How can a binder cover a patch where greasy side chains lie among lysines and arginines? Burying the hydrophobic surface is favorable, but charged groups and exposed backbone need polar partners once they lose their water. That is the problem facing a nanobody against a DAK2 domain-containing protein from Chloroflexota. All structures and outcomes here come from a prediction model, and real binding may differ.

Target: MAIDTARVEVLRKKPIDGLVFKRLVDAGVTWLRTNKDIVNALNVFPVPDGDTGTNMTLTLQAAWNEIKDLGTHNLGEMAAAVSKGALMGARGNSGVITSQILRGFSRGVHEKSVLDKEALVKAFGEARDTAYKGSSAPWRGRS

Starting nanobody: EVQLVESGGGVVQPGGSLRLSCVASRIIVRLSFMAWYRQTPGNQRDWLATIMPGDETEYADSVKGRFTVSRDNAKNTVYLQMNSLRPEDTALYYCRDFNKDYWGQGTLVTVSS

Predicted starting complex, target first:
Amino acid sequence: MAIDTARVEVLRKKPIDGLVFKRLVDAGVTWLRTNKDIVNALNVFPVPDGDTGTNMTLTLQAAWNEIKDLGTHNLGEMAAAVSKGALMGARGNSGVITSQILRGFSRGVHEKSVLDKEALVKAFGEARDTAYKGSSAPWRGRS
Amino acid sequence: EVQLVESGGGVVQPGGSLRLSCVASRIIVRLSFMAWYRQTPGNQRDWLATIMPGDETEYADSVKGRFTVSRDNAKNTVYLQMNSLRPEDTALYYCRDFNKDYWGQGTLVTVSS
Repeated sequence: MAIDTARVEVLRKKPIDGLVFKRLVDAGVTWLRTNKDIVNALNVFPVPDGDTGTNMTLTLQAAWNEIKDLGTHNLGEMAAAVSKGALMGARGNSGVITSQILRGFSRGVHEKSVLDKEALVKAFGEARDTAYKGSSAPWRGRS
Repeated sequence: EVQLVESGGGVVQPGGSLRLSCVASRIIVRLSFMAWYRQTPGNQRDWLATIMPGDETEYADSVKGRFTVSRDNAKNTVYLQMNSLRPEDTALYYCRDFNKDYWGQGTLVTVSS
């Protein structure tokens, strides 16, 4: 399968706004649906739930359903809608983790129209932190 | 196994208020993602609200401002406070634990004159 070089060049040359982010979500859903059996076999989450690829796919599909008719160029608005959709449809531990990554990302880009360098750093930091709070991490909830 | 038991449903007049309870066993509500859904006959379950570890909450637009989700960690219980109720809120209300994907049996709310 050839990589779409034109799509990669567009992303490099213009800011990631709400519609670009929407296309990234669409690509993520498509890839995950196509490869869910591989993901199920990898068992890569800290707390595997046996159906990791399936539950991630269902969770991300729910996020897509929330945004499929949303056409905003505002990154913060699109990310918030993605986050809400993922939370509405989260399934299993892997679905919860997926939803919390998206929720943290959304907080990091809150009130941003496009993804700039500072927002990017904050968004991934918030995604990491939110995912840790929302997971049943093996050692952190032991007390 | 995890058990979620909803209660507090009943018949209420339009404009009234009702508080639903969801008592959990074999999970720790403080550490769990807990949510409320409702269902009318012939339709899918509609998400209403989620409460997360750290007491963050999210709401469906249809209930924001009227419904409040909360919890009492000592009683291992999640609540849904429903205000300004309308006939359209008539439904079977479910409590859900996202982590293990468990659902309660539901409690019926009827809003009618």

Numbering is sequential along each chain, not by an antibody scheme. The site comprises the target's helical K84, L87, M88, N93, V96, Q100, R103, R107, K133 and G134, and its A90–G92 loop. Each variant is compared with the parent, the best design so far, and every substitution is in the binder.

## Variant 1

What does N99->Y do in CDR3?

Prediction: It ranks about level, so the parent stays. N99 forms a backbone hydrogen bond with target N93. Tyrosine instead lies against N93 and P138 as the binder shifts, so the new packing may just offset the lost bond.

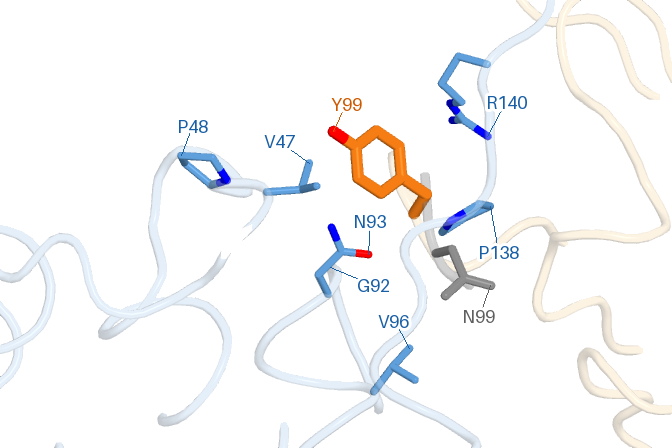
N99->Y near target N93 and P138, with the old side chain gray, the new one orange and target residues blue. Only one of the repeated predictions is pictured each time, with dashes for its possible hydrogen bonds; some don't hold up in repeat predictions, and the text doesn't count them.

## Variant 2

How does D101->L, also in CDR3, fare?

Prediction: It is superior by the score and becomes the parent. A salt bridge with target R91 gives way to nonpolar contact with that arginine. The binder moves too: its F33 trades target Q100 for N93, its Y37 switches its hydrogen bond from the M88 backbone to that of L87, and its W47 leaves K84. The gain could come from the leucine's packing or from this resettling.

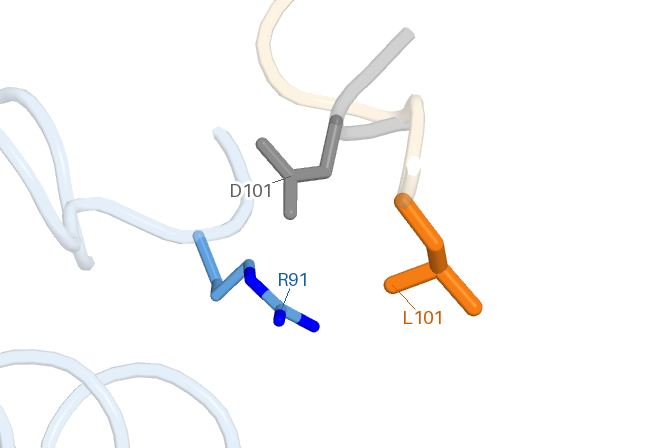
D101->L beside target R91, with the old binder overlaid on the new pose.

## Variant 3

What follows from G54->D in CDR2?

Prediction: The variant ranks far worse and is dropped. G54 has no lasting contact with the target, yet with aspartate the model cannot place the binder reliably. The contacts do not explain why.

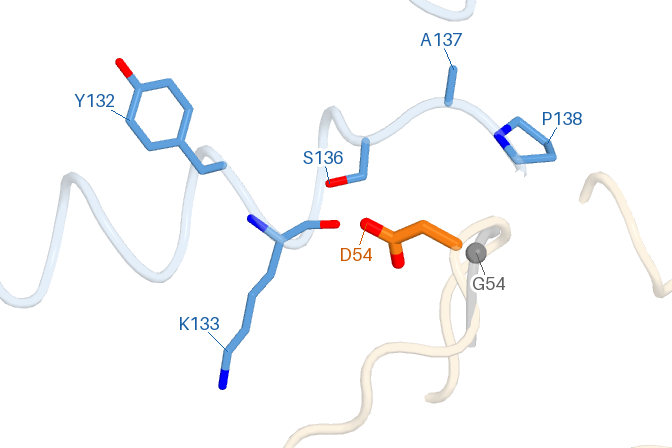
G54->D near target K133 and S136, overlaid on the parent's pose.

## Variant 4

How does L31->G + L101->I compare?

Prediction: The pair ranks better, and both are carried forward. Position 31, in CDR1, has no regular target partner before or after, and isoleucine rests against target R91 as leucine did. The contacts neither explain the gain nor credit either substitution.

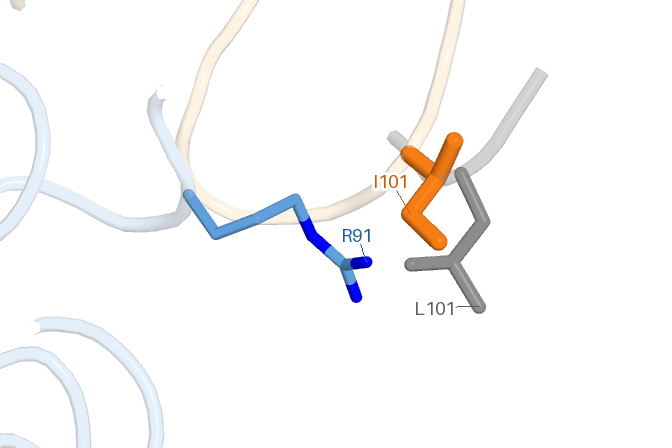
L101->I beside target R91.

## Variant 5

What happens with G54->Q?

Prediction: This is inferior by the score, so glycine stays. G54 only grazes target S136, whereas glutamine reaches K133. The binder shifts, with F33 giving up target N93 and I97 for Q100, and Y37 losing its bond to the L87 backbone. Reaching K133 is evidently not enough in itself.

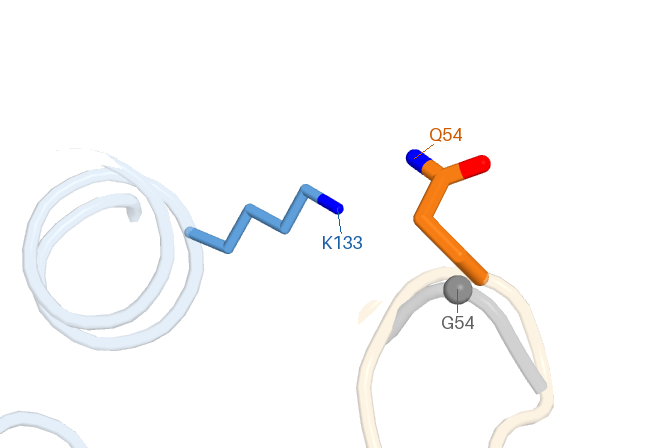
G54->Q beside target K133, with the old binder overlaid on the new pose.

## Variant 6

What is the effect of E58->D + R96->K, in CDR2 and CDR3?

Prediction: The variant ranks worse and is set aside. E58 forms salt bridges with target R103 and K133, while aspartate keeps only R103. R96 hydrogen-bonds to the backbone of target M88 and A90, while lysine keeps only M88. Both charges are preserved, so reach and hydrogen-bond geometry probably matter, though either substitution could be responsible.

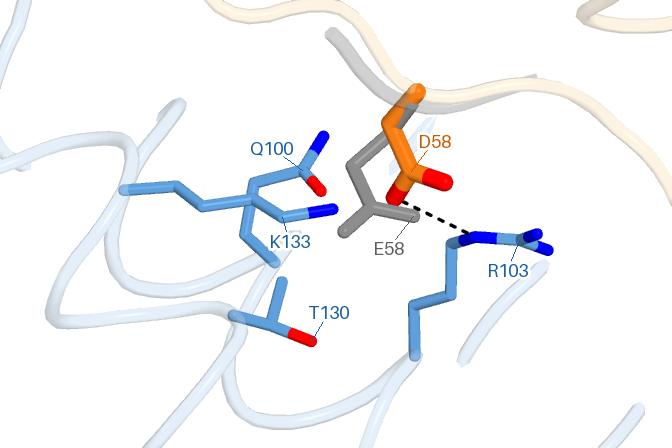
E58->D among target Q100, R103 and K133.

## Variant 7

Where does F33->Y + T50->R, in CDR1 and CDR2, leave the design?

Prediction: Far inferior by the score, it leaves the parent in place. F33 nestles among target N93, V96, I97 and G134, while T50 brushes V96 and Q100. The variant has no dependable pose. A hydroxyl in a largely nonpolar niche could be costly, as could a bulky cation beside it.

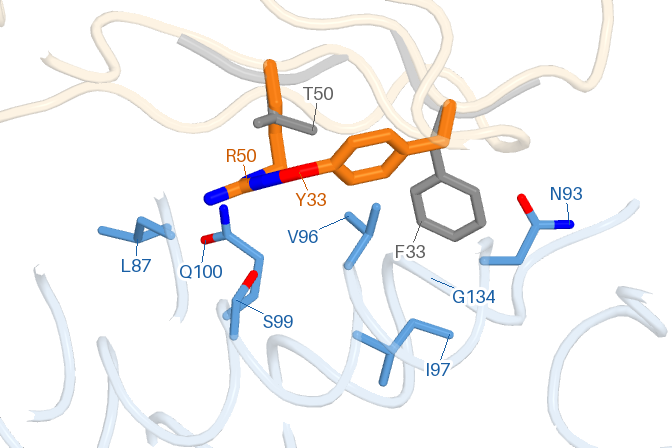
F33->Y + T50->R near target V96, I97 and Q100, overlaid on the parent's pose.

## Variant 8

What comes of F33->Q + M52->Y?

Prediction: This pair ranks far worse and is discarded. Glutamine removes the aromatic ring from target V96 and I97, while tyrosine replaces a flexible CDR2 methionine lying against target Q100 and K133. The model finds no convincing arrangement, perhaps through lost packing, crowding or both.

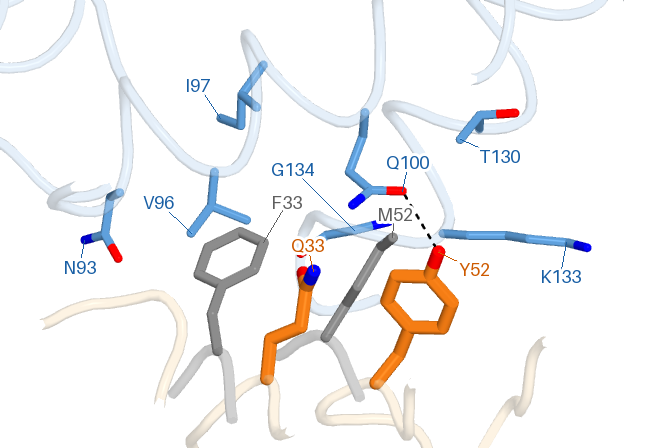
F33->Q + M52->Y among target V96, Q100 and K133.

## Variant 9

How does CDR3 respond to R96->L + F98->R?

Prediction: The result is inferior by the score and is not kept. Leucine cannot make R96's side-chain hydrogen bonds and loses regular contact with the target. R98 bonds to the backbone of target L87, M88 and A90, but gives up the phenylalanine's contact with V96, and the binder shifts. The relocated arginine apparently does not compensate for what is lost.

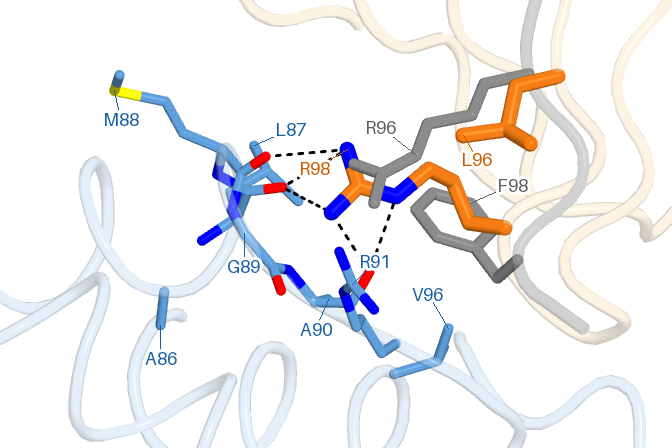
R96->L + F98->R near target L87, M88 and A90.

## Variant 10

And F98->M on its own?

Prediction: It ranks better and becomes the parent. Methionine keeps the contact with target A90 and the backbone hydrogen bond with G92, but leaves V96. Binder F33 moves from target N93 and I97 to Q100, while Y37 bonds to the M88 backbone and W47 meets M88. A flexible, nonpolar chain may fit this loop more easily. Similar shifts accompany variants 5 and 9, so movement alone does not explain the gain.

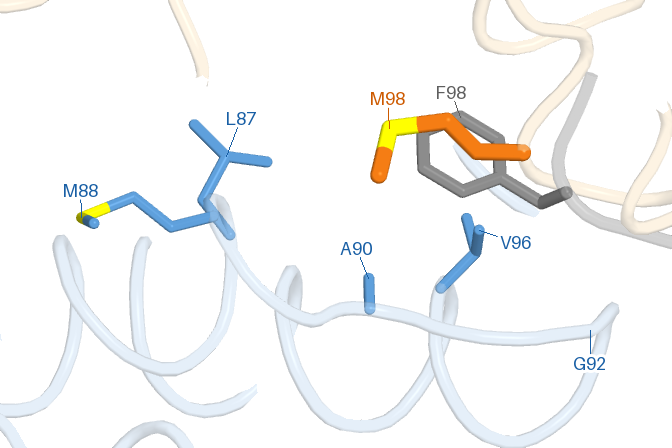
F98->M near target A90, G92 and V96.

## Variant 11

What does F33->T + T57->Y bring?

Prediction: It is far inferior by the score and is dropped. The binder docks differently, with T33 hydrogen-bonding to target N93 and touching V96 but missing Q100 and G134. In CDR2, T57 skims target R103, whereas tyrosine finds no consistent partner. Losing the ring's broad coverage is a plausible but unisolated cause.

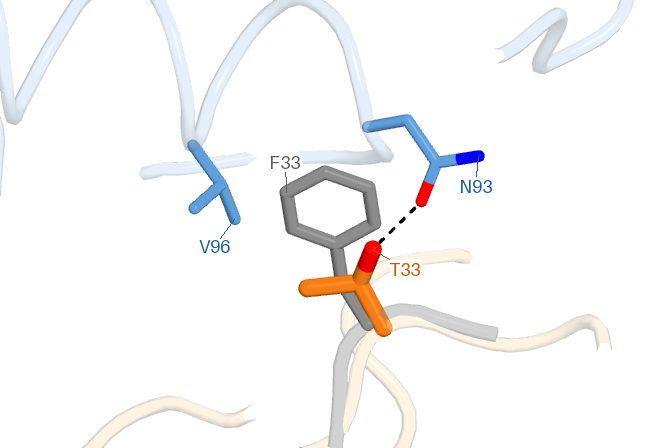
F33->T beside target N93 and V96, with the old binder overlaid on the new pose.

## Variant 12

What about T50->S alone?

Prediction: The design ranks far worse, so threonine stays. T50 makes only glancing contact with target L87, yet removing its methyl group leaves the pose uncertain. That contact hardly explains the loss; threonine may instead support neighboring binder side chains.

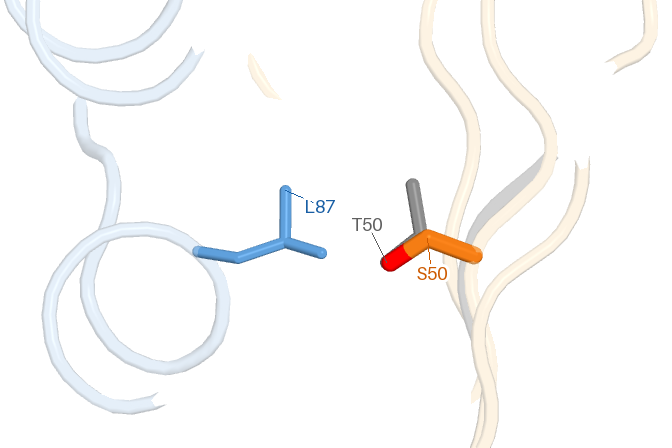
T50->S near target L87, overlaid on the parent's pose.

## Variant 13

How does R96->K + N99->D perform?

Prediction: By the score it is far inferior, and neither substitution is kept. In this parent, R96 only brushes target A90 and R91, while N99 hydrogen-bonds to N93, both backbone to backbone and otherwise. The variant cannot be placed with confidence. Aspartate lacks asparagine's side-chain donor, which might matter, but the lysine could also contribute.

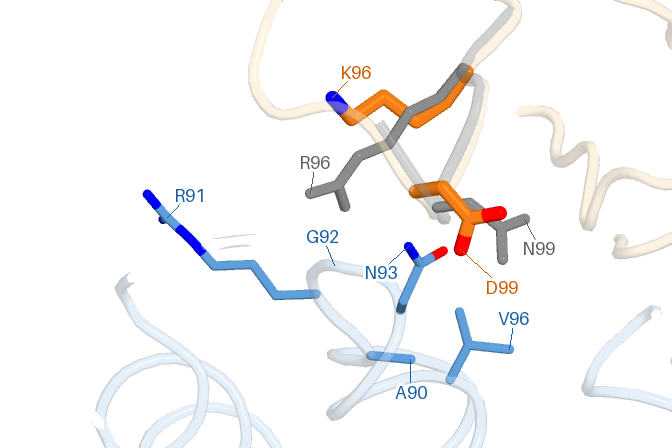
R96->K + N99->D near target A90, R91 and N93, overlaid on the parent's pose.

## Variant 14

What results from F33->V + E56->Y?

Prediction: The variant ranks far worse and is set aside. In a different docking, valine touches target N93 and V96 but not Q100 or G134. CDR2's E56 loses its salt bridges with target R103 and R107, and tyrosine merely grazes K133, A137 and P138. Either the smaller hydrophobe or the missing charge could be responsible.

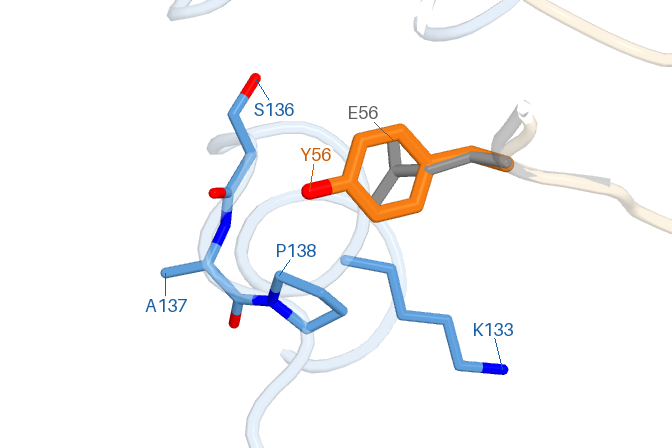
E56->Y near target K133, A137 and P138, with the old binder overlaid on the new pose.

## Variant 15

How does G54->L + I101->D fare?

Prediction: It is superior by the score, and both substitutions are kept. Leucine lies against target K133, where glycine had no regular partner. D101 gives up isoleucine's contact with target G92, stays against R91 and restores the salt bridge, while binder R96 regains its bond to the A90 backbone. Leucine may suit the lysine's hydrocarbon stem better than polar residues do, but its contribution cannot be separated from the aspartate's.

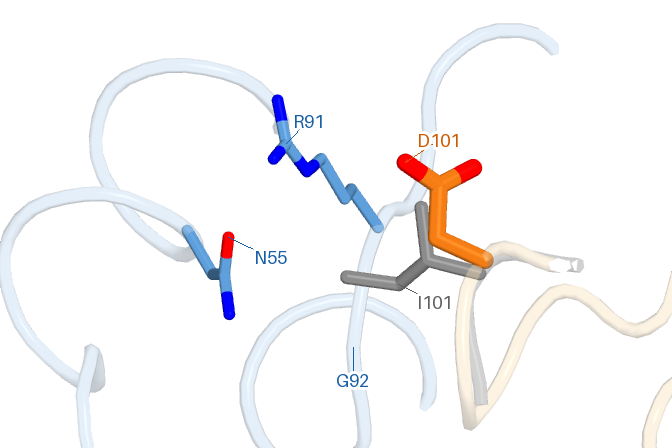
I101->D beside target R91 and G92.

## What the target asks for

The best design overall is variant 15, which carries L31->G + G54->L + F98->M, with position 101 back at aspartate. It ranks far better than the start, and its predicted interface is confident.

Final nanobody: EVQLVESGGGVVQPGGSLRLSCVASRIIVRGSFMAWYRQTPGNQRDWLATIMPLDETEYADSVKGRFTVSRDNAKNTVYLQMNSLRPEDTALYYCRDMNKDYWGQGTLVTVSS

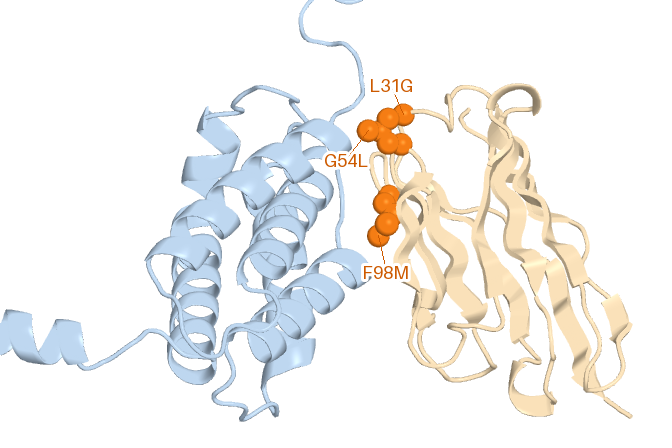
The final complex, with the target pale blue, the binder pale orange and side chains that differ from the start as orange spheres.

The predictions favor a hydrophobic center. Binder F33 covers target L87, V96, Q100 and G134, supported by M52 on L87 and framework W47 on K84 and M88. Around it, acids meet the target's cations: E56 pairs with R103 and R107, E58 with R103, and D61 with K84.

Along the target's backbone, the favored design offers hydrogen bonds from Y37 to M88, R96 to A90, and M98's main chain to G92, while N99 bonds to target N93. Methionine is preferred to phenylalanine at 98. Leucine at 54 belongs to the best combination, and both aspartate and branched hydrophobes at 101 appear in improved designs.

The predictions argue against serine at 50 and against aspartate or glutamine at 54. They also discourage replacing F33, E56, E58 or R96, although those residues are only ever changed alongside another substitution.